Client: What is the target, and where does the binder sit?

Consultant: It is a DUF4879 domain-containing protein from Bacillales, possibly just one domain of it. A helical minibinder of 66 residues lies across a site made of strands and loops.

Client: Here is the target: MGSSGYSGGSYGGAGGGAVNKCGDTLIIQIIVNQNQGSIWYNTAVSDDVYINLNKTSILPKIEVLKIDDNTLVGVAPPSYGWVINCIENGWKYQGVILKKEGTEYDPRVTVQLSGVK

And the starting binder: SDEEYFLDHLRQLLSYKGGYTDEFRLIVRLAKEVGLAKEVEEEFESMLREYGREDLLEEFRRMISQ

Structure prediction before any mutation:
């Protein structure tokens, strides 16, 4: 299990005091770490998005992409690492861009996602 | 890169959430768990100073040394 070999207690596992309920609505302020200008001009509130689990490096990343063209909008912060276990157990997440704040140099995008198994 | 992920998250935490302490500790713990603590140490300290959070430097250094 090389690609799934990271199972540290701080990420992806059974969390400490956090409530891990895969069916909960998620409201996530994502990290827009690349293509900030393009994201700023090419996203809008109510755009449909979904989650992809990217395991290409030792630290899995929860990616948020636009449904219509698969544009990568950003990644969830590490505090949402518990969602990885949900995805691996078959949960799928879709939703919308709830709000966009900031600037074209530092966009701040919040998404609302619902899980379905 | 994984280093950039941690730096981007720390910057977001300091600029938007006011440095919520449990998330700061999570970030540092995760960086240590994946073996990147030394790689991000100087940039983390620089960022704490940039955002006026020198109060977190002692805790950061303690966590990194453990």
């Amino acid at each position: 299990m090389g690609s799934s070999g990271y199972s540290g207690g701080s990420y992806g596992g059974a969390g400490g005091g956090a409530v891990n309920k895969c069916g909960d609505t998620l409201i996530i302020q994502i990290i827009v770490n690349q293509n900030q200008g393009s994201i700023w001009y090419n996203t809008a509130v109510s755009d449909d998005v979904y989650i992809n689990l990217n395991k290409t490096s030792i630290l899995p990343k929860i990616e948020v992409l636009k449904i219509d063209d698969n544009t990568l909008v950003g990644v969830a912060p590490p505090s949402y690492g518990w969602v990885i276990n949900c995805i691996e157990n078959g949960w799928k997440y879709q939703g919308v861009i709830l709000k966009k704040e900031g600037t074209e140099y530092d966009p701040r995008v919040t998404v609302q996602l619902s899980g379905v198994k | 890169s994984d280093e950039e992920y941690f730096l981007d998250h720390l910057r977001q935490l300091l600029s938007y959430k006011g440095g919520y302490t449990d998330e700061f500790r999570l970030i540092v713990r995760l960086a240590k768990e994946v073996g990147l603590a030394k790689e991000v140490e100087e940039e983390f300290e620089s960022m704490l100073r940039e955002y006026g959070r020198e109060d977190l430097l002692e805790e950061f250094r303690r966590m990194i040394s453990q």

How do they meet?

Consultant: All structures here are predicted, and every outcome comes from scoring their interfaces, not from measurement. On binder helix 1, Asp2 forms a salt bridge with target Lys61, while Tyr5, Phe6 and His9 cover a patch including target Ile31, Leu59 and Pro78. Binder Gln12 hydrogen-bonds to the backbone of target Ile30. From helix 2, Leu26 and Leu30 rest against target Pro78.

Client: Taking the best design so far as the baseline each round, how does Gln12Phe fare?

Consultant: It is inferior by the score. The ring lies against target Gln29, Ile30, Ile31 and Pro77 but cannot make glutamine's hydrogen bond. Binder Tyr5 also loses its bond to the target Ala76 backbone, and the added packing apparently fails to compensate.

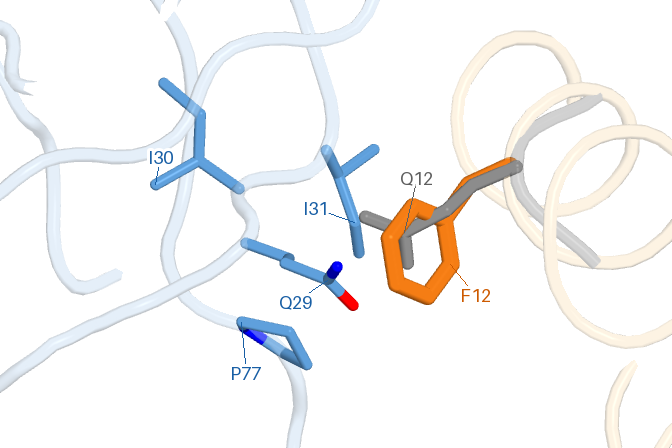
Gln12Phe beside target Gln29, Ile30, Ile31 and Pro77, with the old side chain gray, the new orange and the target blue. Each close-up shows one of several predicted models, with close polar atoms joined by dashes; the text follows the consensus of the predictions, so the two can differ.

Client: What about Glu33Lys?

Consultant: Far inferior. The glutamate only grazes target Gly8, Gly9 and Ser10, yet with lysine the binder cannot be placed reliably. Such faint contacts do not explain the drop.

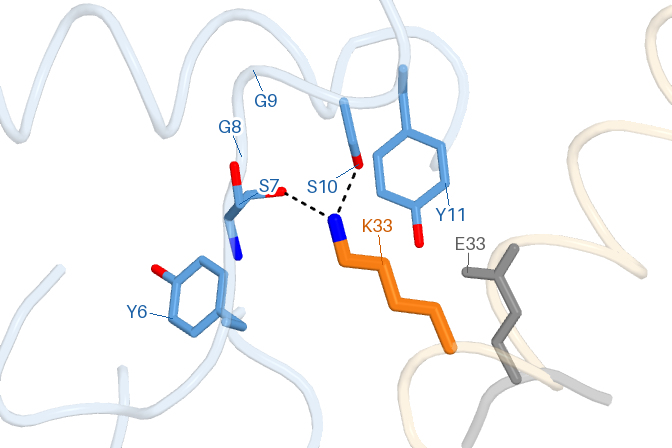
Glu33Lys with target residues Tyr6 through Tyr11.

Client: And Phe6Leu?

Consultant: The score rates it superior, so it becomes the baseline. Leucine keeps the contact with target Leu59, which binder Val34 now also reaches. Binder Asp2 gains a hydrogen bond to the target Ile58 backbone, and binder Gln12 meets target Ile31. The smaller side chain may let the helices settle closer.

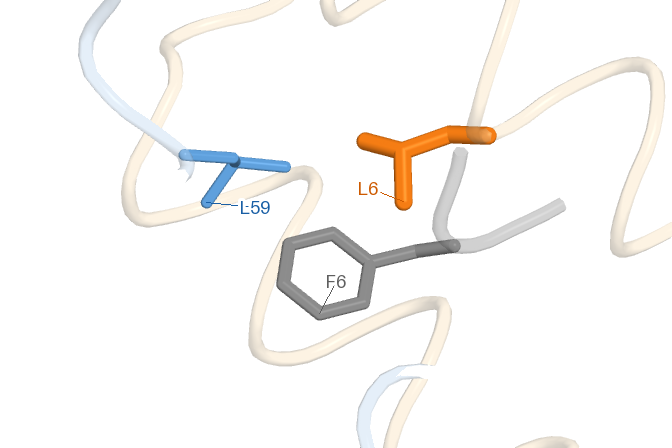
Phe6Leu next to target Leu59.

Client: What does His9Leu/Gln12Asn do?

Consultant: This pair is far inferior, with no dependable placement. In the baseline, His9 touches target Ile31 and Pro78, and binder Gln12 bonds to the backbone of target Ile30 and Val32. Asparagine may be too short for that, but either mutation could be responsible.

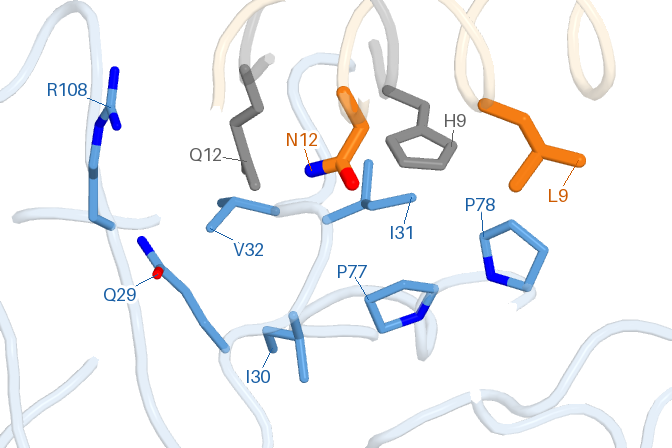
His9Leu/Gln12Asn near target Ile30, Ile31, Val32 and Pro78.

Client: How about Tyr16Met/Lys38Arg?

Consultant: Superior by the score, and both carry forward. Tyr16, in a binder loop, only brushes target Arg108, and methionine makes no lasting contact. Neither residue at position 38, in helix 3, engages the target steadily, so the contacts leave this gain unexplained.

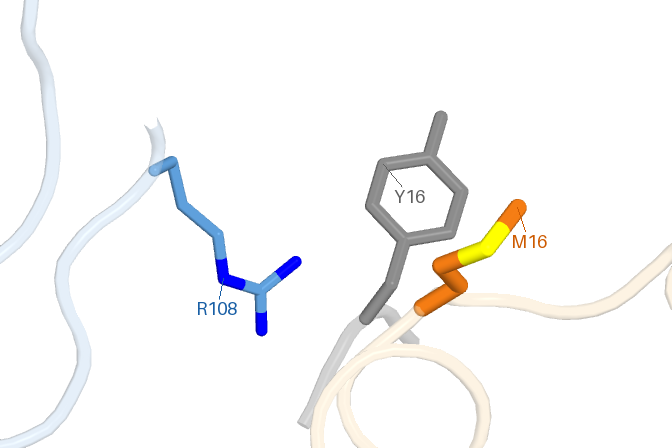
Tyr16Met with target Arg108.

Client: And Gln12Phe/Val34Ala?

Consultant: It falls far below the baseline. Phenylalanine again trades hydrogen bonds to the target backbone for packing, and binder Tyr5 again loses its bond to target Ala76. Alanine still touches target Leu59. This round alone cannot apportion the loss.

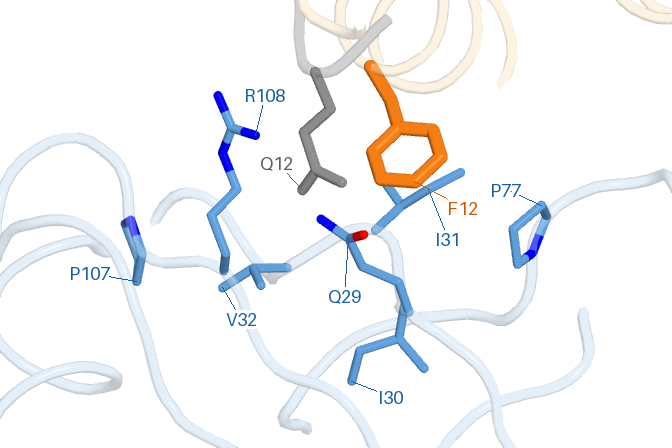
Gln12Phe among target Gln29, Ile31, Pro77 and Arg108.

Client: What about Val34Ala alone?

Consultant: That is far inferior too. Alanine offers target Leu59 less nonpolar surface than valine does, and binder Gln12 stops packing against target Arg108. Valine's bulk probably helps seat helix 2.

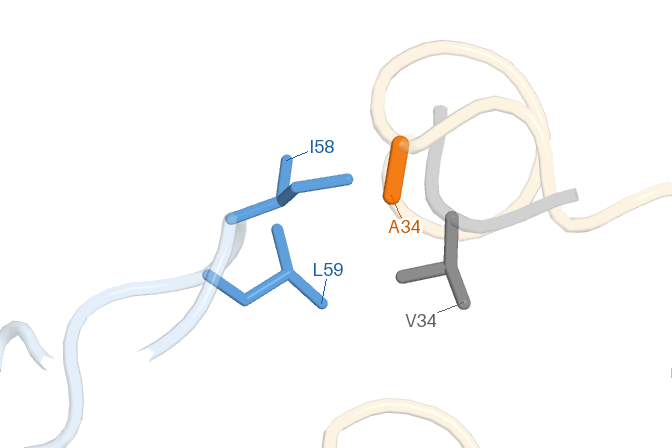
Val34Ala beside target Ile58 and Leu59.

Client: How does Tyr5Leu/Asp8Trp do?

Consultant: By the score it is far inferior, and its position on the target is uncertain. Binder Tyr5 spans target Ile31, Leu59, Lys61, Val75 and Pro78 while bonding to Ala76; leucine has neither its reach nor its hydroxyl. Tryptophan might also crowd target Asn33, where the aspartate rests.

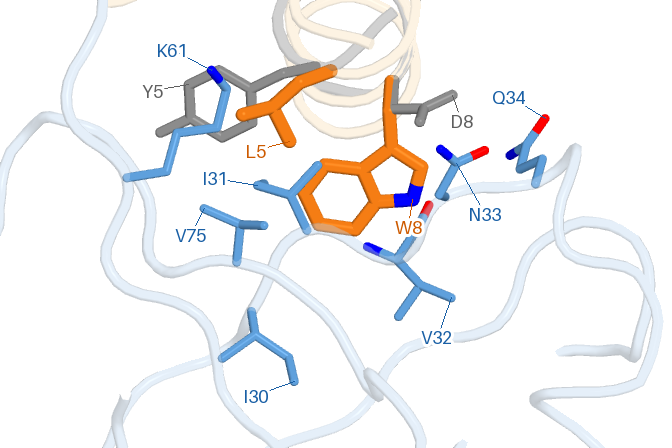
Tyr5Leu/Asp8Trp overlaid on the earlier pose, with target Ile31, Asn33, Lys61 and Val75.

Client: And His9Thr/Glu33Lys?

Consultant: The pair is superior and joins the baseline. Threonine keeps histidine's contacts with target Ile31 and Pro78, though not Pro77. Lysine lies against target Ile58, which glutamate only skims. Binder Gln12 moves its hydrogen bonding from the backbone of target Ile30 and Val32 to that of Gln29. Since Glu33Lys alone fares badly in the starting design, its effect seems to depend on context, and neither mutation can take sole credit.

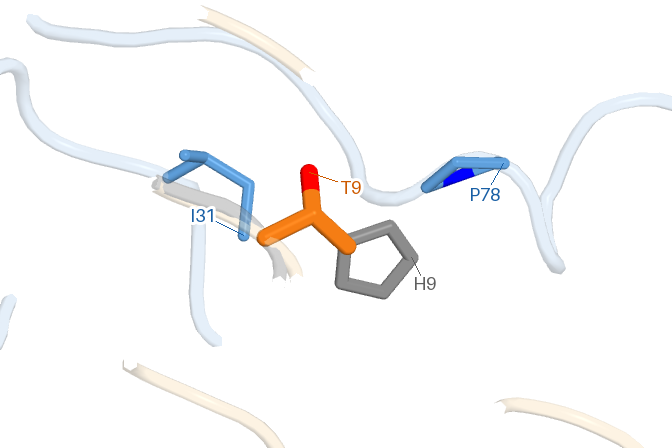
His9Thr by target Ile31 and Pro78, with the old binder overlaid on the new pose.

Client: What comes of Glu23Asp/Leu30Gln?

Consultant: A far inferior design with no trustworthy pose. Binder Glu23 has no stable target contact, whereas Leu30 sits against target Leu59 and Pro78. A polar amide on that nonpolar patch is the likelier cause.

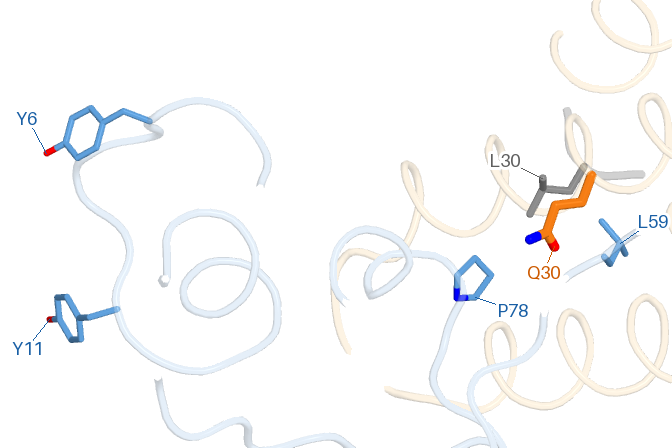
Leu30Gln with target Tyr6, Tyr11, Leu59 and Pro78.

Client: And Arg11Lys/Arg29Met?

Consultant: The score is about level, so the baseline stays. Lysine touches and hydrogen-bonds to target Gln34, which arginine scarcely reaches, and binder position 29 remains disengaged. An added bond need not help, perhaps because water competes for it.

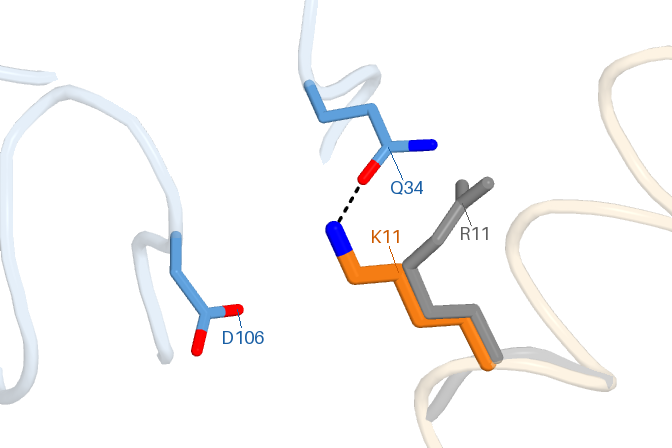
Arg11Lys near target Gln34 and Asp106.

Client: How about Tyr5Glu?

Consultant: It is inferior by a wide margin, with no reliable docking. Replacing the ring removes its packing against target Leu59, Lys61, Val75 and Pro78, along with tyrosine's bond to Ala76. A short, charged side chain probably suits this largely nonpolar spot poorly, even beside a lysine.

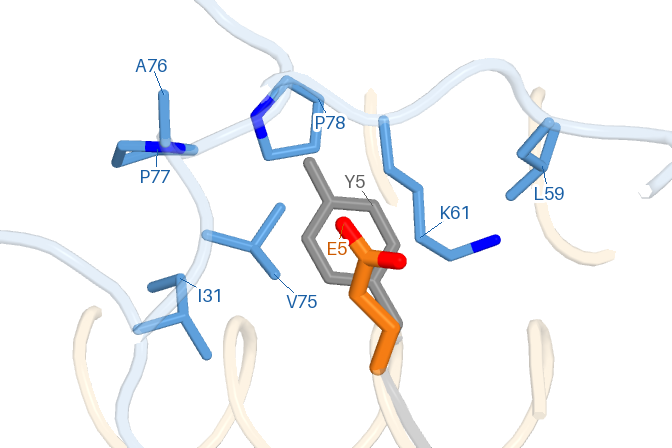
Tyr5Glu overlaid on the earlier pose, with target Leu59, Lys61, Val75, Ala76 and Pro78.

Client: What does Arg29Val/Leu30Gln give?

Consultant: A far inferior score. Binder position 29 makes no steady contact either way. Glutamine keeps target Leu59 but loses Pro78, the binder shifts, and its Leu26 meets target Ser79. Leucine at position 30 may help hold the orientation.

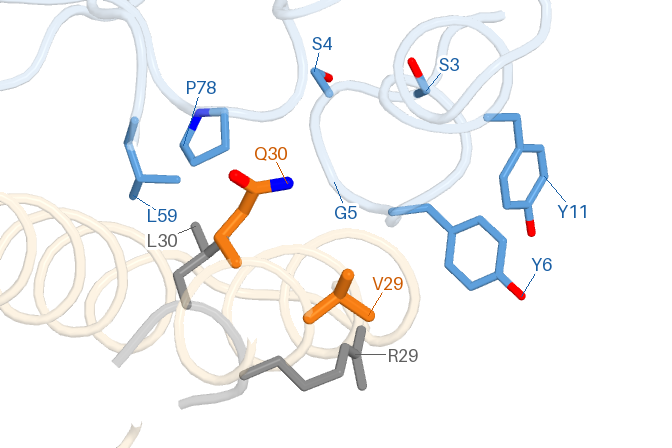
Arg29Val/Leu30Gln with target Tyr6, Tyr11, Leu59 and Pro78.

Client: And Arg29Gln/Leu30Gln?

Consultant: Again far inferior. Binder position 29 stays disengaged, while Gln30 touches both target Leu59 and Pro78, and binder Gln12 even gains a hydrogen bond to target Gln29. Leu30Gln is never tested alone, but its recurrence suggests that nonpolar character matters more than mere contact.

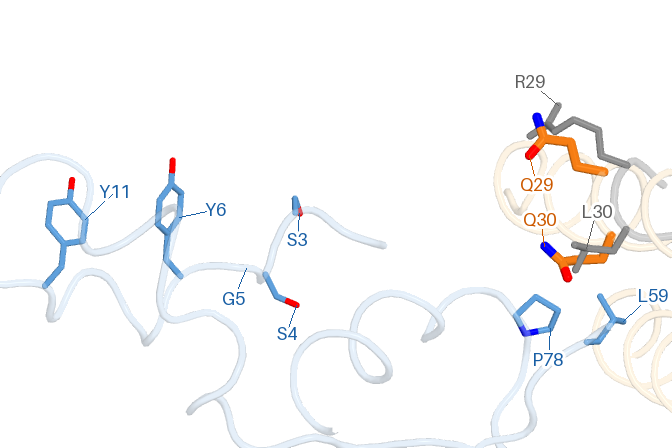
Arg29Gln/Leu30Gln with target Tyr6, Tyr11, Leu59 and Pro78.

Client: How does Gln12Arg/Leu30Lys compare?

Consultant: The baseline is far superior. The pose shifts, and arginine forms a salt bridge with target Asp106 and a hydrogen bond to Gln29, but loses glutamine's packing and approaches the positive target Arg108. Lysine brings charge to target Leu59 and Pro78. Either could outweigh the salt bridge.

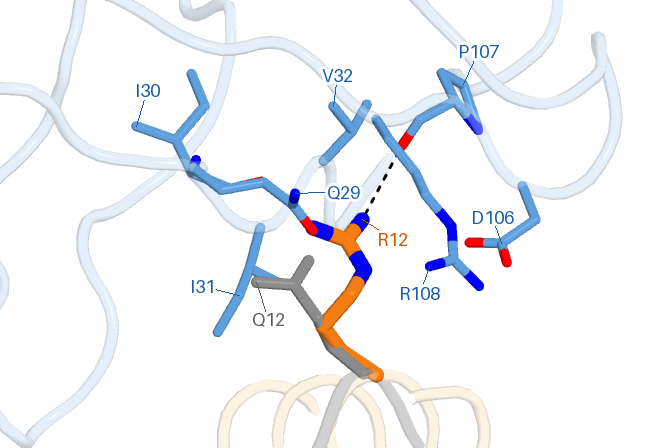
Gln12Arg among target Gln29, Ile31, Asp106 and Arg108.

Client: And Tyr5Met/Arg11His?

Consultant: It scores as far inferior, and the pose is unresolved. Binder Arg11 hardly meets target Gln34, so suspicion falls on methionine, which lacks tyrosine's flat ring and the hydroxyl for bonding to target Ala76.

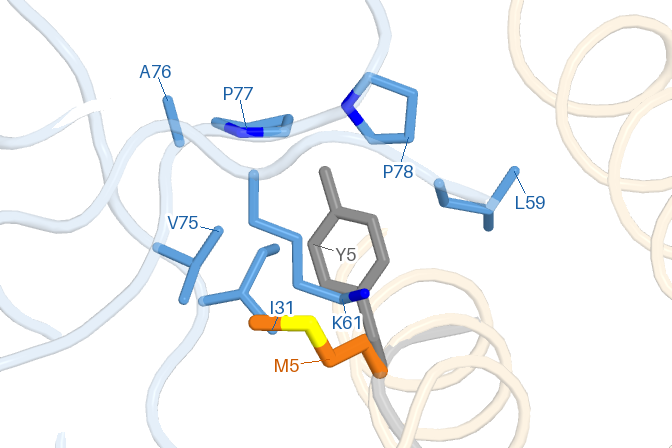
Tyr5Met overlaid on the earlier pose, with target Leu59, Lys61, Val75, Ala76 and Pro78.

Client: Which design is best overall?

Consultant: The one carrying Phe6Leu/His9Thr/Tyr16Met/Glu33Lys/Lys38Arg. It is far superior to the start by the score, and its interface is confidently predicted. Its sequence is: SDEEYLLDTLRQLLSMKGGYTDEFRLIVRLAKKVGLAREVEEEFESMLREYGREDLLEEFRRMISQ

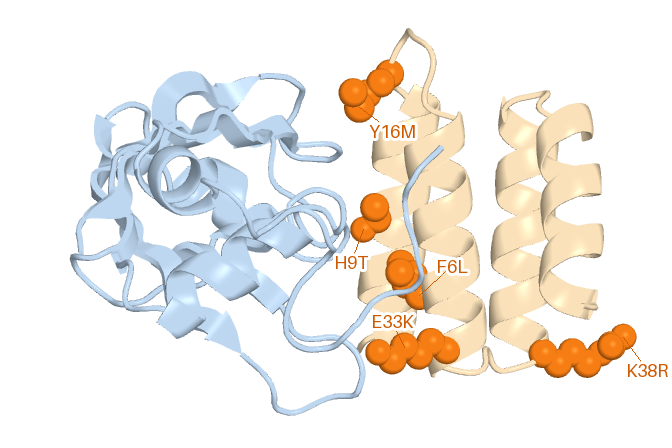
The final complex, with the target pale blue, the binder pale orange and side chains that differ from the start as orange spheres.

Client: So what does this target want from a binder?

Consultant: The predictions favor nonpolar cover for target Leu59 and Pro78. On the binder, that means leucine rather than phenylalanine at 6, leucine at 30 and valine rather than alanine at 34, alongside Leu26. They favor tyrosine at 5, which combines broad packing with a bond to the target backbone, and glutamine at 12, a neutral side chain long enough to reach that backbone too. Binder Asp2 pairs with target Lys61, though no round tests it. Binder Thr9 and Lys33 are favored together, against target Ile31 and Ile58 respectively.

For predicted binding, avoid replacing the binder's Tyr5, shrinking Val34 or putting phenylalanine at 12. Polar residues at 30, and asparagine or arginine at 12, also look unfavorable, though that evidence comes only from paired mutations.